Student: A cysteine sits in a loop at this site on an ACT domain-containing protein from Pseudonocardiaceae. The binder is an antibody Fv.

Target: MSITAFQVPAPRSSMLVRRRIATYFVGGVEQIPGLLEALGCLVHDLSVDVRDGVRESTMTCAVLIDAAEVEPLLNRLRDLTSVVSAELV

Starting design: VH: QVQLLQSGAELVRPGSSVKISCKASGYTYKYSIAHWVKQRPGQGLEWIGQIMIVFDIIHYNGNFRDKATLTADKSSSTAYMHLSSLTSEDSAVYFCARDSESVRVMAYWGQGTLVTVSA VL: DIQMTQSPASLSVSVGETVTITCRASENIKHLLIWYQQKQGKSPQLLVYAGSILADGVPSRFSGSGSGTQYSLKINSLQSEDFGSYYCQHYDYGSSTFGAGTKLEIK

Predicted starting complex, target first:
Amino acid sequence: MSITAFQVPAPRSSMLVRRRIATYFVGGVEQIPGLLEALGCLVHDLSVDVRDGVRESTMTCAVLIDAAEVEPLLNRLRDLTSVVSAELV
Amino acid sequence: QVQLLQSGAELVRPGSSVKISCKASGYTYKYSIAHWVKQRPGQGLEWIGQIMIVFDIIHYNGNFRDKATLTADKSSSTAYMHLSSLTSEDSAVYFCARDSESVRVMAYWGQGTLVTVSA
Amino acid sequence: DIQMTQSPASLSVSVGETVTITCRASENIKHLLIWYQQKQGKSPQLLVYAGSILADGVPSRFSGSGSGTQYSLKINSLQSEDFGSYYCQHYDYGSSTFGAGTKLEIK
């Protein structure tokens, strides 16, 4: 009922998939622009828990992306200096 | 229902400045990004920049870096844009827009604020 | 900077016709393409995002397609309420370019 943003599936030629990613990083809010730039795609359902100086910070989101770009995306996130890990969840 | 209410029309002199507000009400996504868009009379849309309100993280279109300053008050869910050193080229309607939790695009739009720069 | 070339600039058509508006990007934008409708004197309204996904409440006569550098908005069986201006946008966190717009007028 309240799924008003739900759309018909994309045309088969797009091959877009929805994946949820959790990124664990050290540092504070200053790291967020780099994380979002590295995602390089349409991000939604973003949630951020910043714990700078206490423990790892966490960013979770959903991405709408070509299926072939999922592993390259995870690797781009993992290559950032501040990122401890990035995983599908 | 999400609504974006912008401050009223401004008539200002060249060389002055103006600050436009955009207050969100209803369901508001915590990590929302507010965007600002310029539209000169009879012309298209031009992206000015964005601010992620909760973290005060700002990006500008390079053409507006020396013209616009974005700020926000997260306690009132209000975004602001300050335009400086106004000229006739700054006469336009200025829109604010915000994304939603389900999409990171400009899903909600304010009514626009007309700025007229006149001697 | 990514350039967005939108065509046509204007179009005069009758109710019931089918319309296609195109937007070409200067480089691959990976489906990060959005379409808006703006009626005279009103704010823009979201129609399509991710190149092809209809926003909530948008009639099914609208459709978006494309990939890479070439994207299109199609309006089937045009209605009187569909006249106005249409804009494409590339948006990728922190960066955006709008197309120049297409004005859709009654013939």

Tutor: Every structure and outcome here is computed, with nothing measured in a lab. H: and L: mark the binder's heavy and light chains, target residues have no prefix, and numbering is sequential along each chain. Each step modifies the best design so far, the incumbent.

Student: Would H:Y31F change binding?

Tutor: Yes, predicted binding is far weaker. In CDR-H1, H:Tyr31 lies against Leu46, Ser47 and Val48 and hydrogen-bonds to the Val48 backbone. Phenylalanine lacks only the hydroxyl, yet yields no reliable pose, suggesting that this bond anchors the binder.

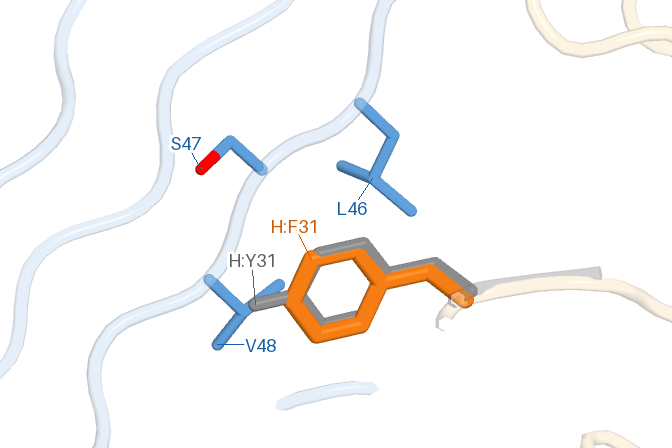
H:Y31F overlaid on the earlier pose by Leu46, Ser47 and Val48, with the old side chain gray, the new orange and the target blue. In every panel, a dashed line is a polar contact in that particular model; the discussion ignores those that don't recur across predictions.

Student: Does binding go down after H:Y31N/L:D92T?

Tutor: Yes, it is predicted to fall steeply, and the binder cannot be placed confidently. Asparagine may be too short to replace tyrosine, but L:Asp92, which grazes Gly40 and Cys41, changes too, so neither substitution can be blamed alone.

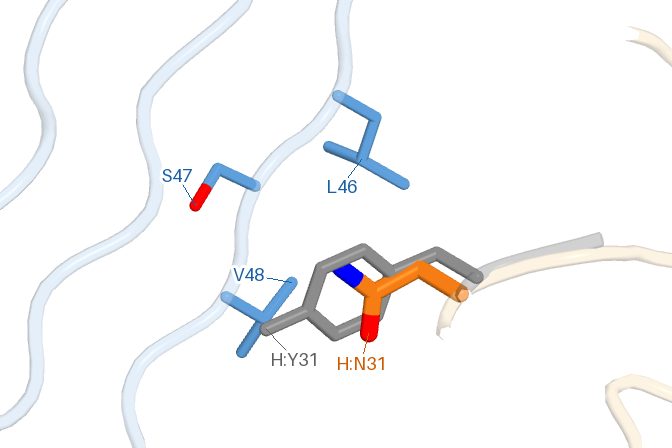
H:Y31N beside Leu46, Ser47 and Val48.

Student: Is binding enhanced by H:R104L?

Tutor: Yes, greatly in the prediction, and this becomes the incumbent. The CDR-H3 leucine keeps arginine's contact with Val43 and adds a backbone-to-backbone hydrogen bond there, while H:Val103 settles against Leu42 and His44. Removing a long, charged side chain probably lets the loop fit this largely hydrophobic strand.

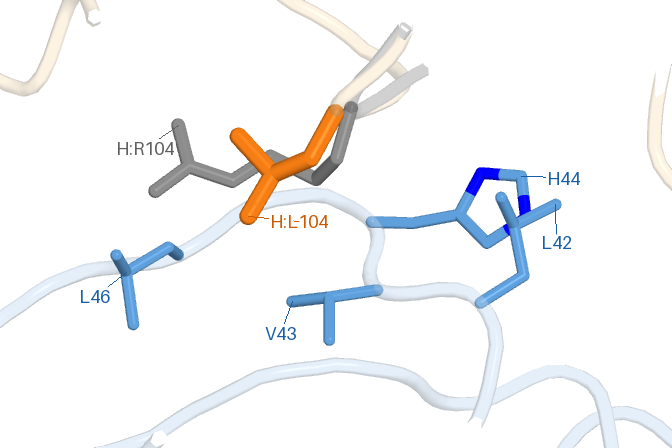
H:R104L with Leu42, Val43, His44 and Leu46.

Student: Is H:I57V an upgrade?

Tutor: No, it is a large predicted downgrade. H:Ile57 in CDR-H2 spans Val29, Ile32 and Pro33 on a target helix, whereas valine reaches only Pro33. The extra carbon seems necessary to cover this nonpolar patch.

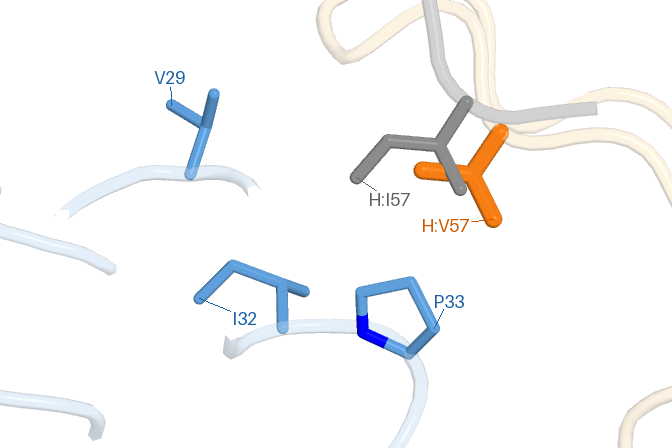
H:I57V facing Val29, Ile32 and Pro33.

Student: Is binding lost with H:V105I?

Tutor: No, modelled binding improves, and the substitution is kept. Both side chains only brush Leu42, so the contacts do not explain the gain.

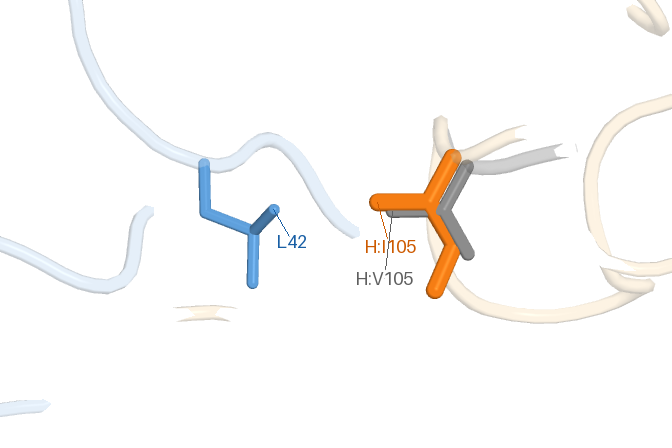
H:V105I next to Leu42.

Student: Does H:Y29G/L:Y49G weaken or strengthen binding?

Tutor: It weakens predicted binding. The glycines remove H:Tyr29's hydrogen bond to the Leu46 backbone and the framework residue L:Tyr49's packing against Leu42. Either loss could matter. New polar contacts, including a salt bridge from L:Lys30 to Glu69, apparently fail to compensate.

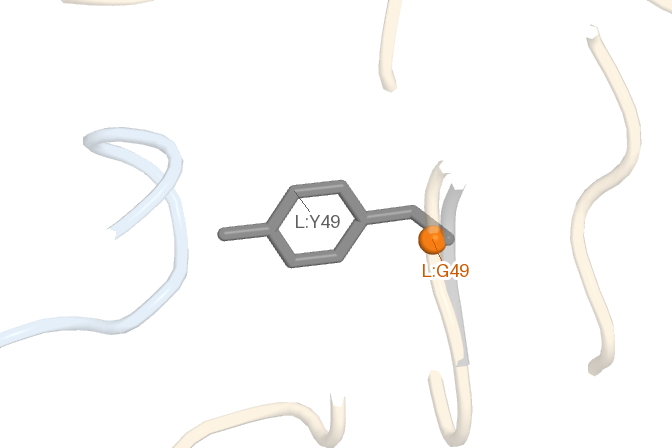
L:Y49G, with the old binder overlaid on the new pose and no target residue near enough to draw.

Student: Would H:Y31P/L:A50S bind any differently?

Tutor: Yes, far more weakly, by prediction. Proline retains contact with Val48 but gives up Leu46, Ser47 and the hydrogen bond. L:Ala50 skims Leu16, Leu42 and Leu64, and serine only Leu42. The missing tyrosine is a plausible cause, though this step does not isolate it.

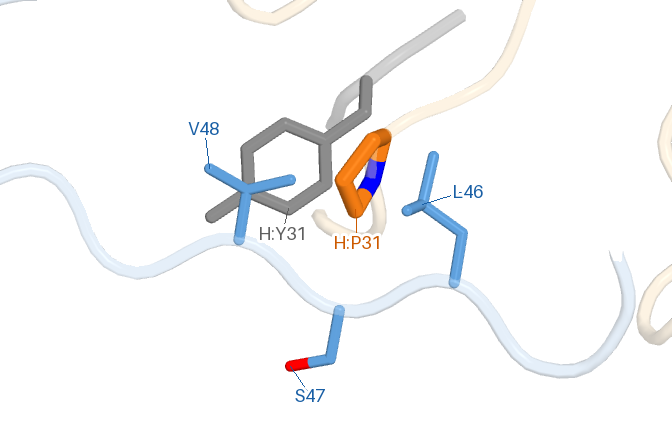
H:Y31P with Leu46, Ser47 and Val48.

Student: After H:F55L/H:L104W, does binding drop?

Tutor: Yes, computed binding drops sharply. H:Phe55 covers Val29, Ile32, Val48 and Val50, while leucine meets only Ile32. Tryptophan keeps the Val43 backbone bond and adds Leu36 and Leu46, but H:Val103 loses Leu42 and His44. An underfilled patch, a crowded loop or both could be responsible.

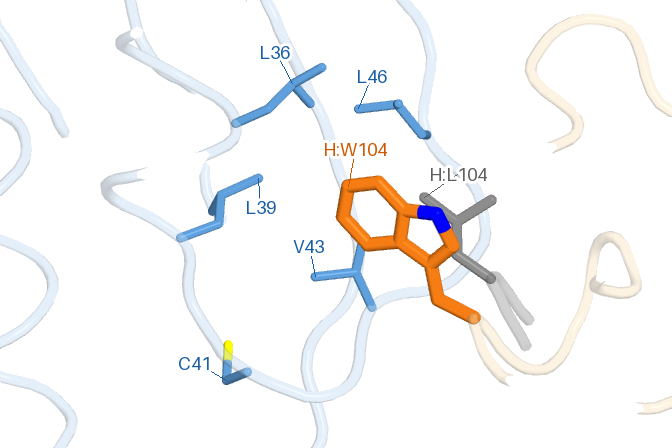
H:L104W among Leu36, Cys41, Val43 and Leu46.

Student: Does H:Y31R/L:L32N enhance binding?

Tutor: No, predicted binding is greatly diminished, with no dependable pose. A flexible, charged chain replaces the tyrosine ring, and a polar amide replaces the leucine resting on Cys41 and Leu42. Either may suit these surfaces poorly.

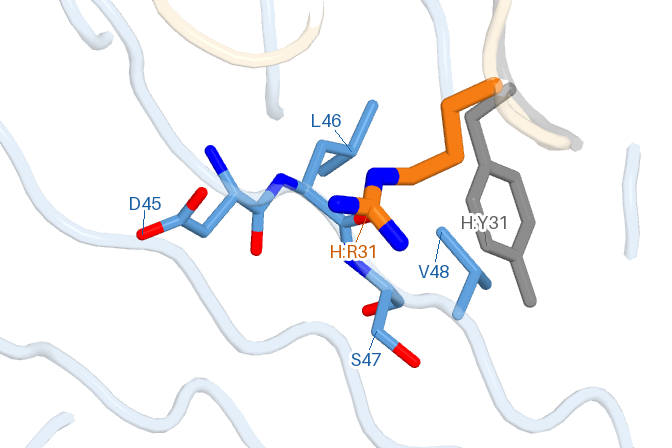
H:Y31R overlaid on the earlier pose by Asp45, Leu46, Ser47 and Val48.

Student: Is H:Y31H an upgrade over the incumbent?

Tutor: No, it is a predicted sideways move, so tyrosine stays. Histidine packs only against Ser47 but preserves the hydrogen bond to the Val48 backbone. Set beside phenylalanine, this suggests that a ring able to donate that bond matters more than broad packing.

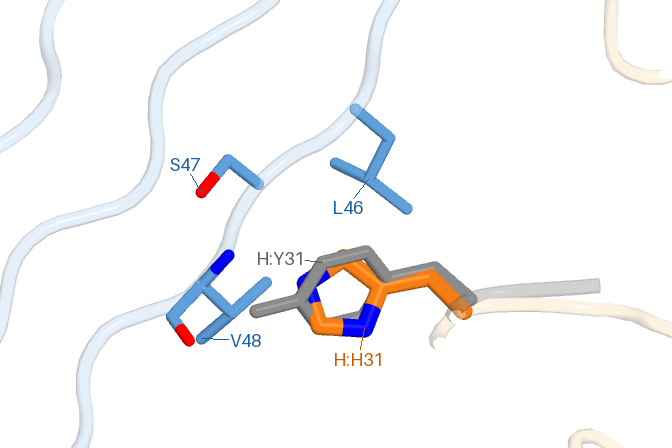
H:Y31H near Leu46, Ser47 and Val48.

Student: Is binding lost with H:H59K?

Tutor: Yes, modelled binding declines heavily. H:His59 hydrogen-bonds to Glu37, whereas lysine finds no stable partner, and neighbouring CDR-H2 contacts with Val29 and Val50 disappear. A complementary charge apparently cannot replace histidine's fit.

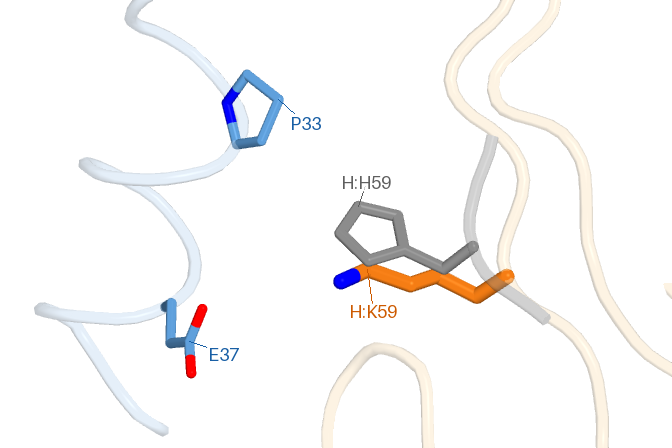
H:H59K with Pro33 and Glu37.

Student: Does L:L32W weaken or strengthen binding?

Tutor: It greatly weakens predicted binding. This CDR-L1 position shifts from Cys41 and Leu42 to Gly40 and Cys41, and the heavy chain again loses Val29 and Val50. The bulky ring may nudge the whole binder out of place.

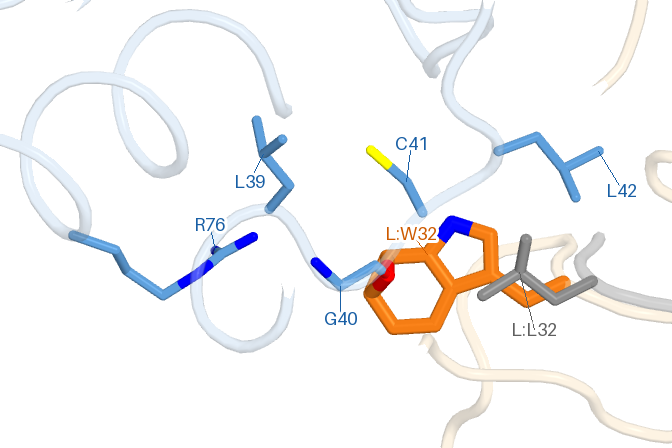
L:L32W beside Gly40, Cys41 and Leu42.

Student: Would H:L104I/L:Y93W change binding?

Tutor: Yes, it is expected to be much weaker. Isoleucine touches Leu42 and Val43 but lacks the Val43 backbone bond, perhaps because it branches close to the main chain. Tryptophan keeps L:Tyr93's contacts with Leu36 and Glu37. H:Glu101 also comes near the like-charged Asp45. The substitutions' effects cannot be separated.

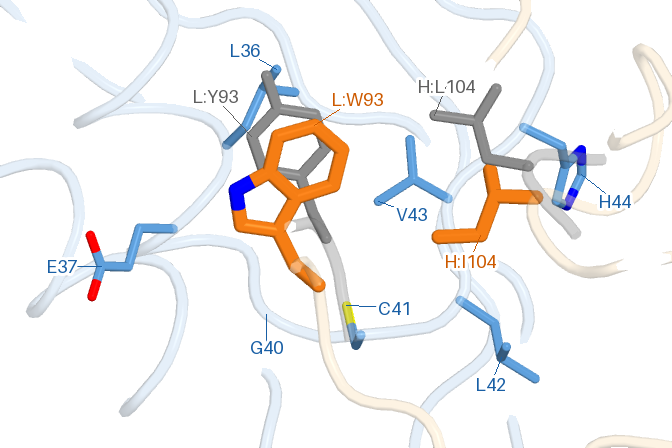
H:L104I/L:Y93W with Leu36, Glu37, Leu42 and Val43.

Student: Does binding go down after H:L104G/L:D92R?

Tutor: No, predicted binding goes up, and both join the incumbent. Neither new residue holds a steady target contact. Instead, H:Val103 takes over the backbone bond and packing at Val43, and H:Ile105 replaces it against Leu42, although H:His59 loses its Glu37 bond. Glycine's flexibility may permit this rearrangement, but the credit belongs to the pair.

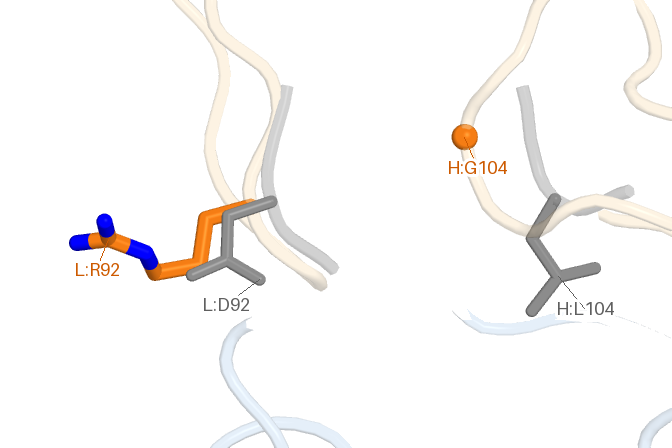
H:L104G/L:D92R, with the old binder overlaid on the new pose and no target residue within drawing range.

Student: Is binding enhanced by H:E101I/H:S102A?

Tutor: No, it is essentially unaltered in the prediction, and the incumbent stands. H:Ile101 keeps the backbone-to-backbone bond with Asp45, and alanine, like serine, merely grazes Leu42, Val43 and His44. The main chain seems to do the work here.

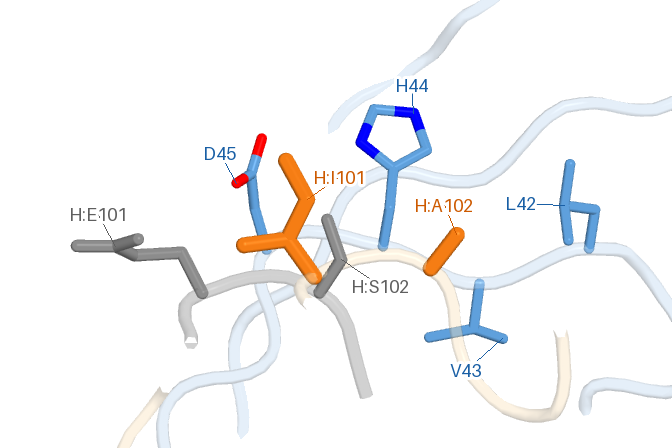
H:E101I/H:S102A along Leu42, Val43, His44 and Asp45.

Student: Is H:I53P/H:F55Y an upgrade?

Tutor: No, computed binding is about level, so neither is kept. Neither H:Ile53 nor proline steadily engages the target. H:Tyr55 loses Val48 but holds Val29 and Ile32, suggesting that another aromatic ring can serve.

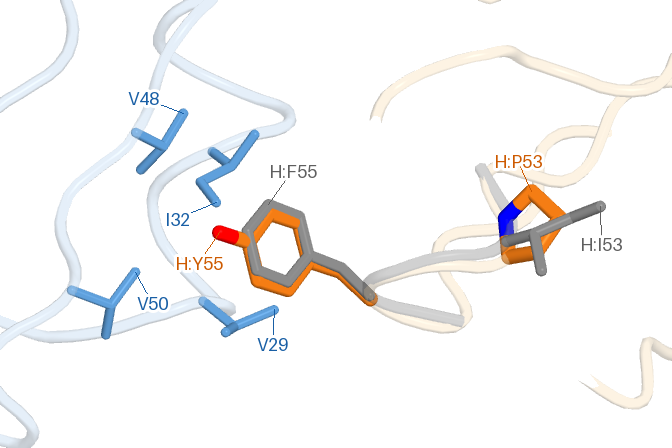
H:I53P/H:F55Y with Val29, Ile32, Val48 and Val50.

Student: Which design comes out best?

Tutor: The one carrying H:R104G/H:V105I/L:D92R, predicted to bind far better than the start.

Its sequence: VH: QVQLLQSGAELVRPGSSVKISCKASGYTYKYSIAHWVKQRPGQGLEWIGQIMIVFDIIHYNGNFRDKATLTADKSSSTAYMHLSSLTSEDSAVYFCARDSESVGIMAYWGQGTLVTVSA VL: DIQMTQSPASLSVSVGETVTITCRASENIKHLLIWYQQKQGKSPQLLVYAGSILADGVPSRFSGSGSGTQYSLKINSLQSEDFGSYYCQHYRYGSSTFGAGTKLEIK

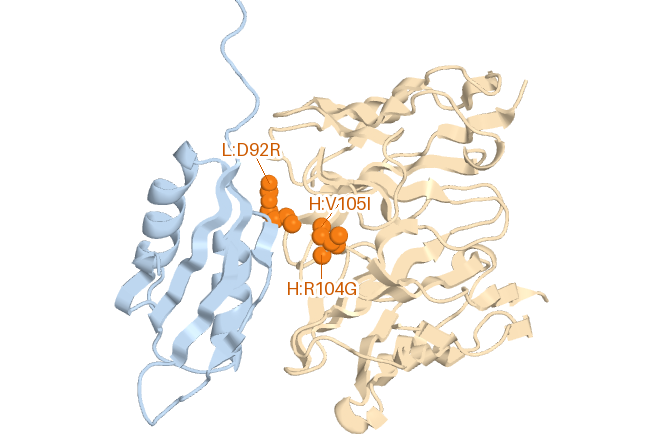
The final complex, with the target pale blue, the binder pale orange and side chains that differ from the start as orange spheres.

Student: What does this target want from a binder?

Tutor: The predictions favor hydrogen bonds to its backbone from Val43 to Val48. H:Val103 and H:Glu101 supply them through their main chains, while H:Tyr29 reaches Leu46. At H:31, the preference is for a ring that can donate a bond to Val48, either tyrosine or histidine.

They also favor closely fitted hydrophobic packing: an aromatic at H:55 and isoleucine at H:57 against Val29 and Ile32, L:Tyr93 farther along that helix, and L:Leu32, L:Tyr49 and H:Ile105 around Leu42. At H:104, leucine beats arginine, and glycine paired with L:Arg92 does better still.

They disfavor removing the donor at H:31, shortening H:Ile57, enlarging L:Leu32 to tryptophan, and trading H:His59 for lysine, despite the acidic residue nearby.